Minibinder substitutions against a rosid alpha/beta hydrolase fold-3 protein

The target was an alpha/beta hydrolase fold-3 domain-containing protein from rosids, and the sequence used may represent only one domain. Its site comprised an exposed beta-strand edge flanked by helices bearing aromatic and aliphatic side chains.

Target sequence: MSIVAEAPGFFQLFSDGSVKRFYPESVPHSSEESLSPNGFKFKDVTIDPSKPVTARIFIPADQGSKLKLPVLVYFHGGGFCIGSTTWLGYHHFLGDFCVKSQSIIVSVDYRLAPENRLPIAYEDCYSSLEWLKQQVSYDSDPWLRAADISRIFLSGDSAGANITHQMFLLLNGVHSQP

Starting binder, 66 residues: EEEEEEEEEEVDDDDDDEDVDDDDNGTYRVRKLKTDDVTIIVIDLAGFPSADSFEILLKIMEKHLS

Backbone model:
């Protein structure tokens, strides 16, 4: 009905609790692998169907005879209230990066505020790390079979950098909870 | 639980890792965490992905993969 909060051009919160978001050009979710002409392929996977939490995995299209690839887990920005793994800017940045670095990228689509206030985004992103470990340990995803999780990179921008820092604190500041 | 409040995260050595590569301008920050079997490298970026962010990430990953 009426707007009770907004970030002009990005989202509006209404008095009935609904949210309207304005997104830039995006690459839609796909459960099937998609080959990019830029030398990578990607697919969307479900980390937790009940919340939901999903991720977009990028892998170099030409893996050749490489035995193992490093893994980068990426957390997008957007003030915890906007952003998506599907945004063209993130998609192209991470896709190009996976080719250039010859790495596997896991871009996490965590739940957003205000519908899902902190610490929910932190919980979702921590769950993505547990999910990754499980996928590799149980050989559950063919793309992740090539993953070298003995050395994992975490990165993010803006709110995503805050999440990355929180992941560091959680992993470092307790008795190895992961 | 008394031993683990916040002194671990606050009083850890001055550079959470001996090989941390920080940018003095605050455009990125690198932290390293070692566990039994896993080394985790954390790279905080200041802004939306750009050509500079790309080069920073690449440089840091190459450094820590060697």
């Amino acid at each position: 009905m009426s707007i009770v909060a907004e970030a002009p051009g990005f989202f509006q919160l209404f008095s009935d609790g609904s949210v309207k978001r304005f997104y830039p050009e995006s690459v839609p979710h796909s459960s099937e692998e998609s080959l990019s002409p830029n030398g990578f392929k990607f697919k969307d996977v479900t980390i937790d169907p009940s919340k939901p939490v999903t991720a977009r995995i990028f892998i170099p299209a030409d893996q050749g005879s490489k035995l193992k690839l490093p893994v980068l887990v990426y957390f997008h920005g957007g003030g915890f209230c906007i952003g998506s793994t599907t945004w063209l800017g993130y998609h192209h940045f991470l896709g190009d990066f996976c080719v250039k670095s010859q790495s596997i990228i896991v871009s996490v689509d965590y739940r957003l505020a205000p519908e899902n206030r902190l610490p929910i985004a932190y919980e979702d992103c921590y769950s993505s790390l547990e999910w990754l470990k499980q996928q590799v340990s149980y050989d559950s995803d063919p793309w992740l079979r090539a993953a070298d999780i003995s050395r994992i990179f975490l990165s993010g921008d803006s709110a995503g950098a805050n999440i990355t820092h929180q992941m560091f604190l959680l992993l470092n500041g307790v008795h190895s909870q992961p | 639980e008394e031993e683990e409040e916040e002194e671990e995260e606050e009083v850890d050595d001055d550079d959470d890792d001996e090989d941390v590569d920080d940018d003095d301008n605050g455009t990125y920050r690198v932290r390293k965490l070692k566990t039994d079997d896993v080394t985790i490298i954390v790279i905080d970026l200041a802004g939306f992905p750009s050509a500079d962010s790309f080069e920073i990430l690449l440089k840091i990953m190459e450094k820590h993969l060697s």

All structures and outcomes were computed rather than measured, with binding effects inferred from models of the complex. The binder's third strand paired through its backbone with the target's Ser150 to Ser158 segment. On one side, its second strand lay against target Phe168; on the other, its helix covered target Phe93, Phe97 and Phe153. Every substitution below was in the binder, and each mutant was compared with the parent sequence, meaning the best design up to that point.

What Phe48→Glu/Met61→Asn produced was far weaker predicted binding, and the mutant was dropped. In the parent sequence, the binder's loop residue Phe48 rested on target Gly89 and Tyr90, and its helix residue Met61 on target Phe97 and Phe153. The mutant could not be placed reliably on the target. Putting polar groups against these largely nonpolar surfaces was a plausible cause, although the two effects could not be separated.

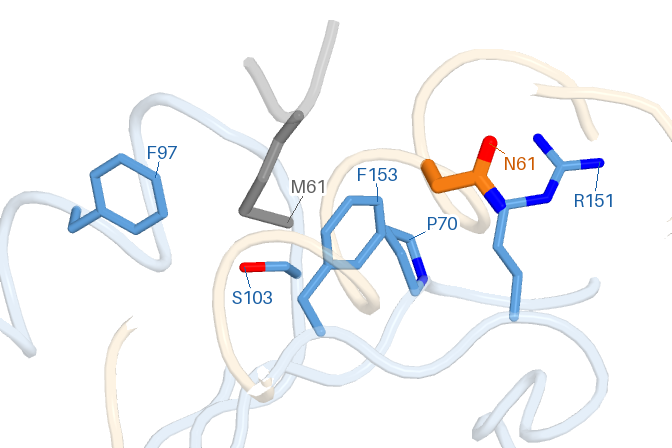
Met61→Asn laid onto the earlier design's pose near target Pro70, Phe97 and Phe153, with the old side chain gray, the new one orange and target residues blue. Here and below, any dashes link polar atoms that lie close in one sampled model; the discussion ignores those that don't recur across predictions.

The Asp44→Gln mutant was predicted to bind much more strongly and became the parent sequence. On the binder's third strand, Asp44 had touched only target Ala161. Glutamine kept that contact, hydrogen-bonded to the Ala161 backbone and reached target Thr164. A longer, neutral side chain probably suited this partly enclosed spot better than a short carboxylate, which is costly to strip of water.

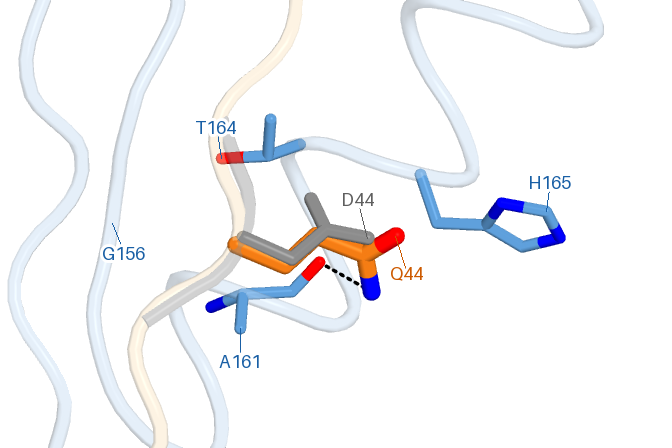
Asp44→Gln beside target Ala161, Thr164 and His165.

Carrying Arg31→Glu, the binder was expected to attach with about equal firmness, so the parent sequence stayed. Both side chains lay against target Phe168 from the binder's second strand. Glutamate added a hydrogen bond to target His165, while binder Gln44 lost touch with target Thr164, and the two changes may have offset each other.

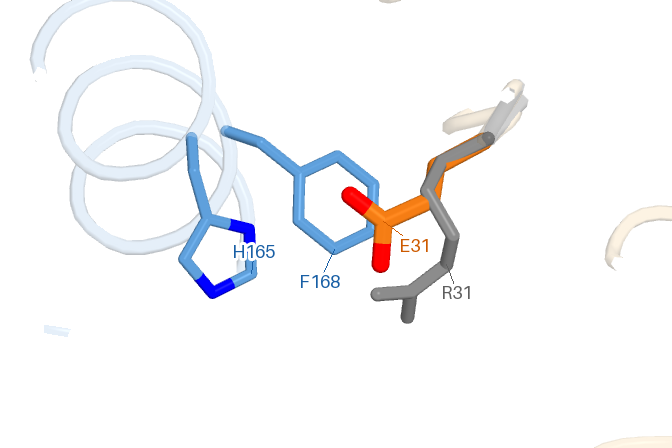
Arg31→Glu beside target His165 and Phe168.

Predicted binding strength for Gly47→Tyr/Ser50→Phe was lower than for the parent sequence, and neither substitution was kept. These binder loop positions only grazed target Asp157 and Phe93, respectively, and the aromatic rings did no more. A new contact between binder Val38 and target Ser150 did not account for the decline. Losing glycine's backbone freedom may have strained the loop.

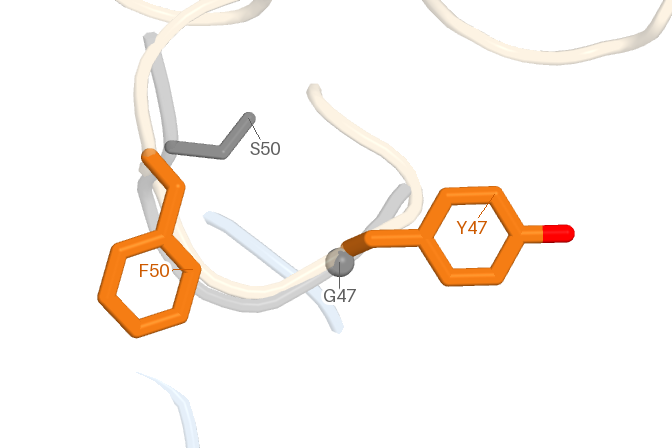
Gly47→Tyr/Ser50→Phe, with no target residue close enough to be drawn.

Next to the parent sequence, Leu45→Phe/Met61→Phe bound better in the prediction and took its place. At the end of the binder's third strand, Phe45 retained leucine's backbone hydrogen bonds to target Gly156 and Ser158 and its contact with target Asp157. In the helix, Phe61 reached target Pro70 and Leu72 as well as Phe97 and Phe153, and binder Ile43 now also leaned on target Phe153. Fuller occupation of this hydrophobic patch was a reasonable explanation, but neither substitution was tested alone.

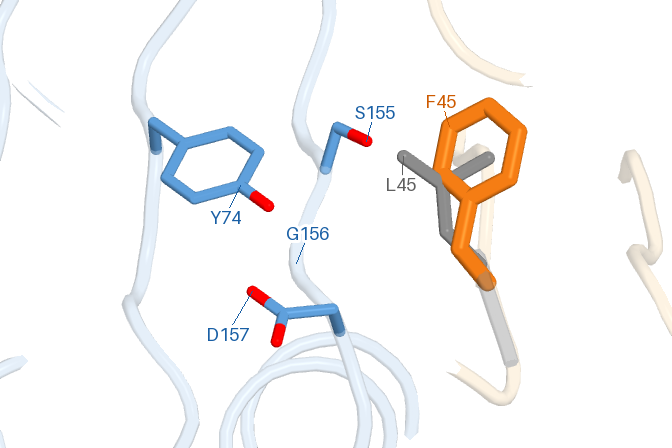
Leu45→Phe beside target Tyr74, Ser155, Gly156 and Asp157.

Ile43→Met produced much weaker predicted binding and was discarded. Methionine preserved the third strand's backbone hydrogen bonds and the contact with target Phe153, and also touched target Ser155. However, binder Phe61 traded target Leu72 for Ser101 and Ser103, and binder Ile41 and His64 lost their contacts with target Arg151. Replacing a branched, strand-favoring residue with a longer, flexible one apparently unsettled the neighboring packing.

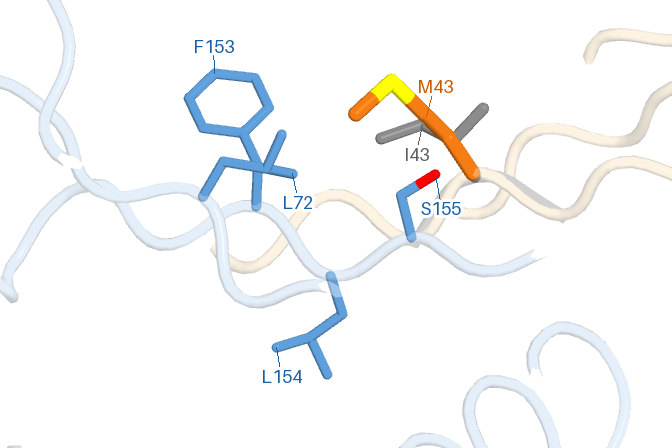
Ile43→Met beside target Leu72, Phe153, Leu154 and Ser155.

The Arg31→Glu/Ile41→Val mutant was predicted to bind about as strongly as the parent sequence, which was retained. In this background, binder Arg31 already hydrogen-bonded to target His165, so glutamate added nothing new. On the third strand, Val41 lost contact with target Arg151 but still met Phe153 and paired with the Ile152 and Leu154 backbone. The smaller branched residue seemed sufficient.

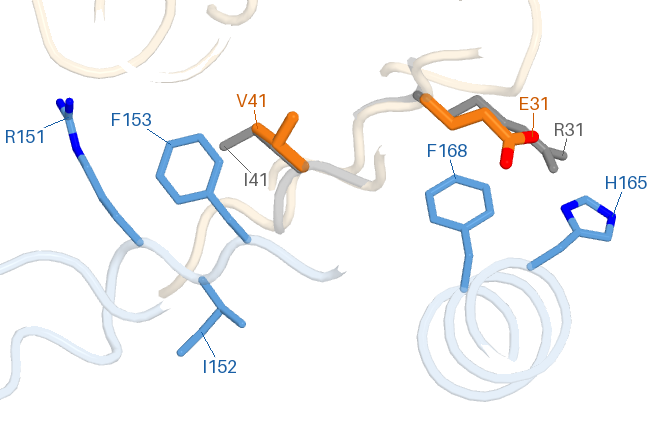
Arg31→Glu/Ile41→Val near target Arg151, Phe153, His165 and Phe168.

With Arg31→Glu alone, the modelled binder again attached about as firmly, and the substitution was not adopted. Either residue lay on target Phe168 and hydrogen-bonded to His165. Histidine can donate or accept a hydrogen bond, which may explain why opposite charges served equally well.

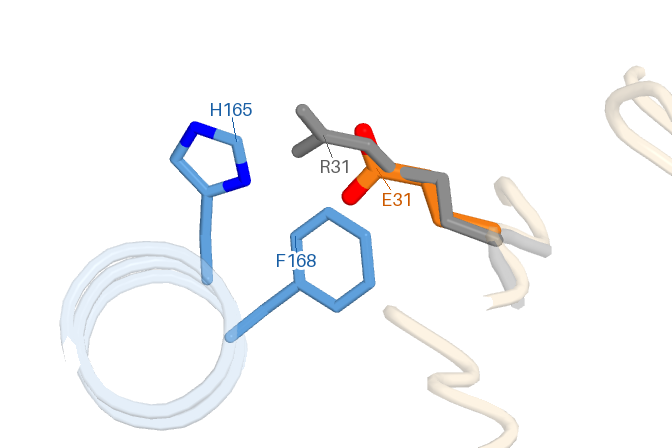
Arg31→Glu with target His165 and Phe168.

For Leu65→Phe, computed binding strength fell below that of the parent sequence, so leucine stayed. Near the end of the binder's helix, leucine had touched target Pro70 and Phe153. The ring added contacts with target Arg151 and Ile152 and came with a backbone hydrogen bond to Arg151. Meanwhile, binder Ile40, Ile41 and Phe61 lost target Leu171, Arg151 and Leu72, respectively. The extra bulk probably gained its contacts at the neighbors' expense.

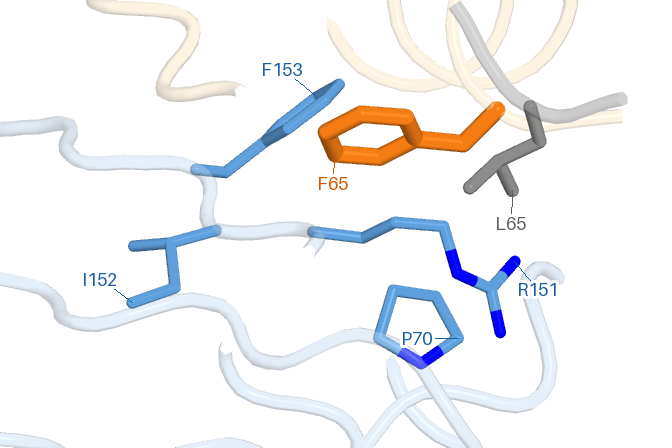
Leu65→Phe among target Pro70, Arg151, Ile152 and Phe153.

Relative to the parent sequence, Thr39→Tyr/Leu58→Glu was predicted to bind far worse and was set aside. Tyr39 kept the third strand's backbone bonds to target Ser150 and Ile152. In the helix, Glu58 formed a salt bridge with target Lys100, lost Ser101 and remained against Phe97. The ion pair may not have repaid the cost of placing a charge on that aromatic surface, though the tyrosine could also have contributed.

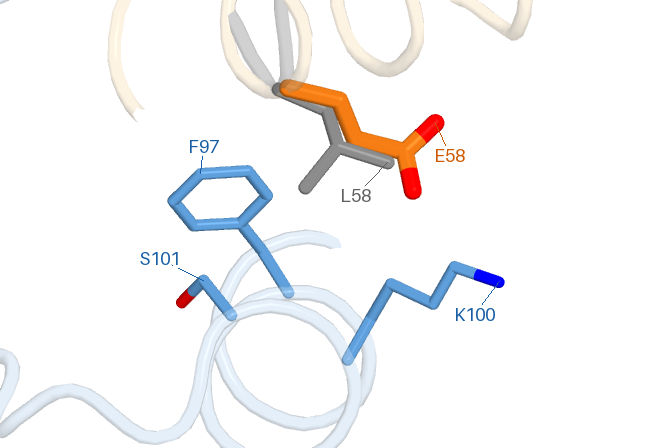
Leu58→Glu beside target Phe97, Lys100 and Ser101.

Gln44→Tyr/Leu57→Ile brought a large drop in predicted binding and was not carried forward. Binder Gln44 had fitted against target Ala161, Thr164 and His165, and helix residue Leu57 against target Phe93 and Phe97. No dependable arrangement emerged for the mutant complex. Tyrosine may have been too large, or beta-branched isoleucine ill suited to the helix.

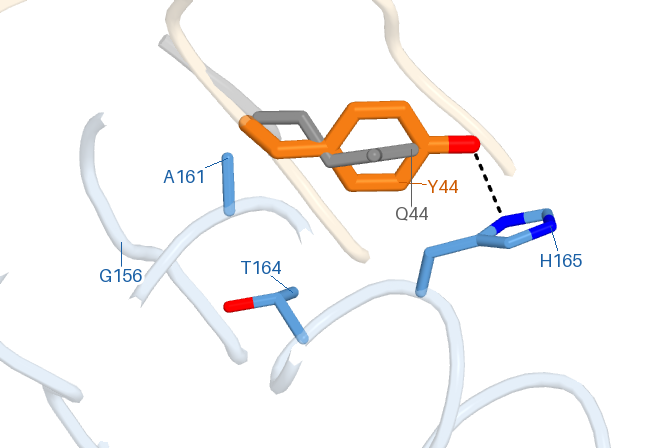
Gln44→Tyr near target Gly156, Ala161, Thr164 and His165.

The Arg31→Glu/Val42→Ala mutant was expected to bind more strongly and became the parent sequence. Glu31 kept arginine's contacts and had been neutral alone in the same background, which pointed to Ala42. On the third strand, alanine gave up target Leu154 and Thr164 and retained only Phe168. Binder Ile40 gained target Phe168 and binder Val38 gained target His175, although several contacts disappeared, including the hydrogen bond from binder Gln44. The smaller residue may have let the strand settle better against the target helix.

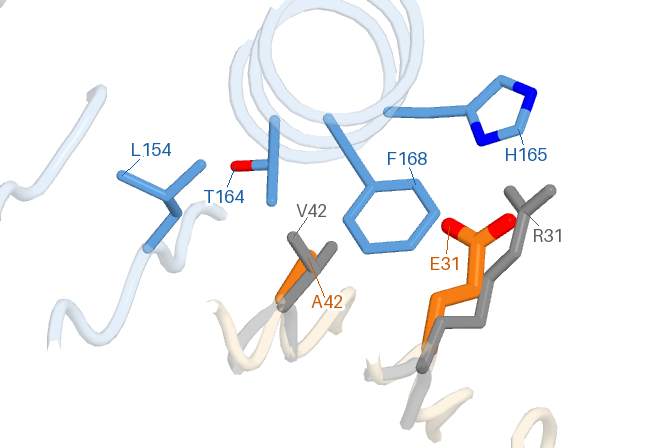
Arg31→Glu/Val42→Ala near target Leu154, Thr164, His165 and Phe168.

Carrying Glu2→Thr/Ile60→Val, the binder was predicted to hold on about as firmly, and the parent sequence stood. Position 2, in a loop, had no lasting target contact, and helix position 60 merely brushed target Phe153 with either residue. Binder Leu65 slipped from target Arg151 without evident cost.

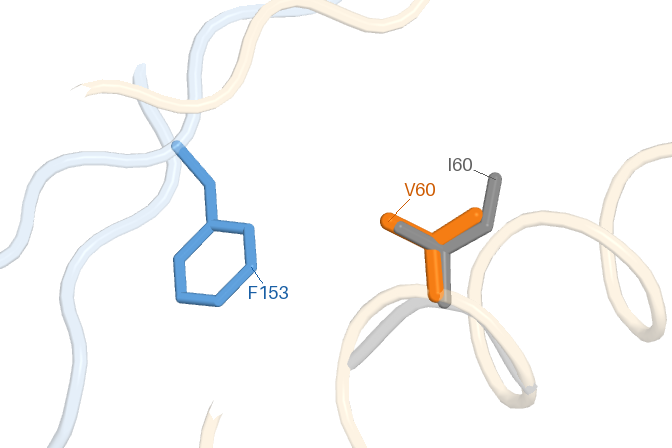
Ile60→Val near target Phe153.

Modelled binding strength for Ser53→Thr/His64→Asn was roughly level with the parent sequence, so neither helix substitution was kept. Threonine turned a glancing contact with target Phe93 into a closer one, to no clear benefit. Asn64, like histidine, touched target Phe153 and bonded to Arg151 through its own backbone, an interaction that needs no particular side chain.

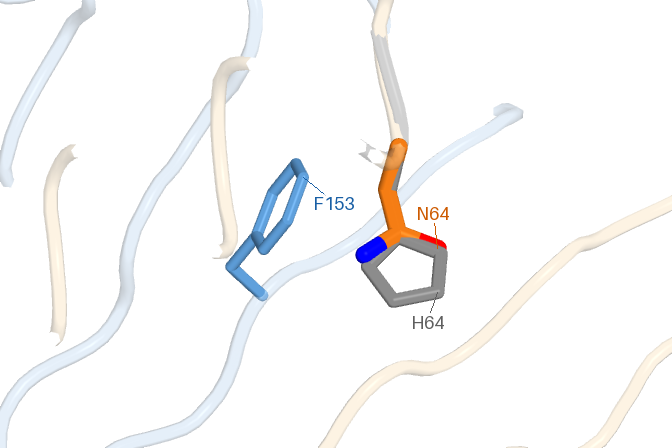
His64→Asn beside target Phe153.

Beside the parent sequence, Ile41→Val/Phe48→Pro bound about equally well in the model and was not adopted. Val41 preserved the strand pairing and the contact with target Phe153. Pro48 gave up target Gly89 and Tyr90 and only skimmed Asp157. The loop's ring thus looked dispensable here, which cast more suspicion on Asn61 in the earlier Phe48→Glu/Met61→Asn mutant without clearing Glu48.

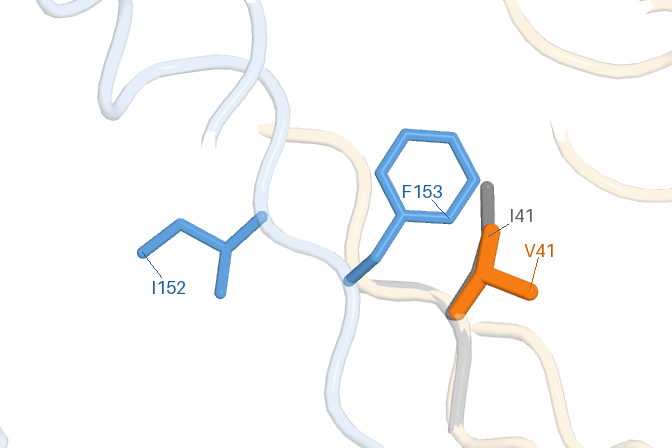
Ile41→Val beside target Ile152 and Phe153.

Ile60→Val/His64→Asn left predicted binding essentially unaltered, and the parent sequence remained. Both helix positions kept their contacts with target Phe153, and the backbone bond to target Arg151 survived, consistent with a tolerant edge of the interface.

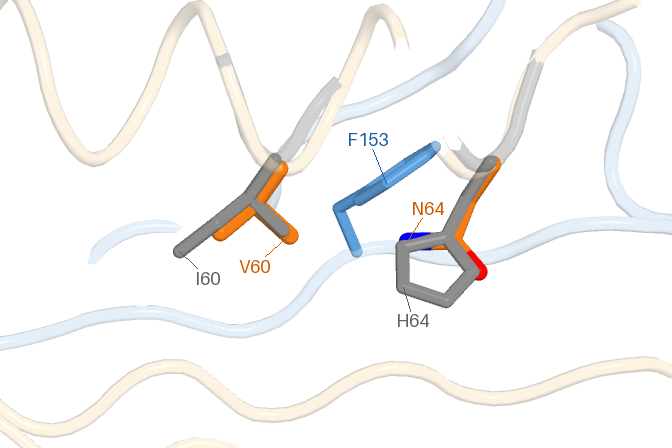
Ile60→Val/His64→Asn near target Phe153.

The Gln44→His/Phe48→Met mutant was predicted to bind less strongly and was dropped. His44 hydrogen-bonded to the target's Ala161 backbone and still met Thr164 and His165, but no longer nestled against Ala161. Met48 kept target Tyr90 and lost Gly89. Because proline had been tolerated at position 48, the rigid histidine was the likelier cause, though it was not isolated.

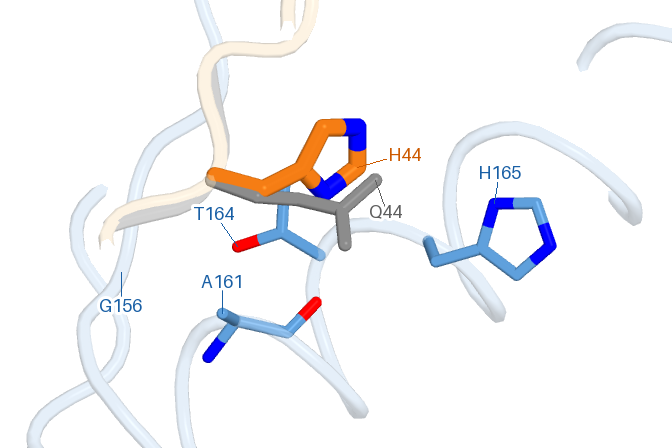
Gln44→His near target Gly156, Ala161, Thr164 and His165.

The best design overall carried Arg31→Glu/Val42→Ala/Asp44→Gln/Leu45→Phe/Met61→Phe. Its interface was modelled with confidence, and its predicted binding was far better than that of the starting binder.

Final binder: EEEEEEEEEEVDDDDDDEDVDDDDNGTYRVEKLKTDDVTIIAIQFAGFPSADSFEILLKIFEKHLS

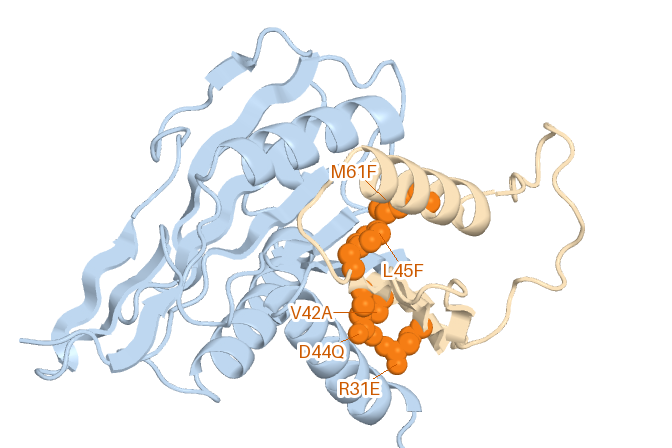
The whole final complex, with the target pale blue, the binder pale orange and side chains differing from the start shown as orange spheres.

The predictions favored a binder whose residues 39 to 45 paired with the target's exposed strand, with a branched side chain at 41, alanine at 42, isoleucine at 43 and neutral, flexible glutamine at 44, facing target Ala161, Thr164 and His165. They also favored a hydrophobic helix face of Phe54, Leu57, Leu58 and Phe61 over target Phe93, Phe97 and Phe153, ending in Leu65. Phe61 arrived together with Phe45, so both were worth keeping. Binder positions 31, 60 and 64 accepted the alternatives tried. The clearest things to avoid were methionine at 43 and phenylalanine at 65. On the weaker evidence of paired substitutions, the predictions also disfavored polar residues at 58 and 61, rings at 44 and aromatic bulk at loop positions 47 and 50.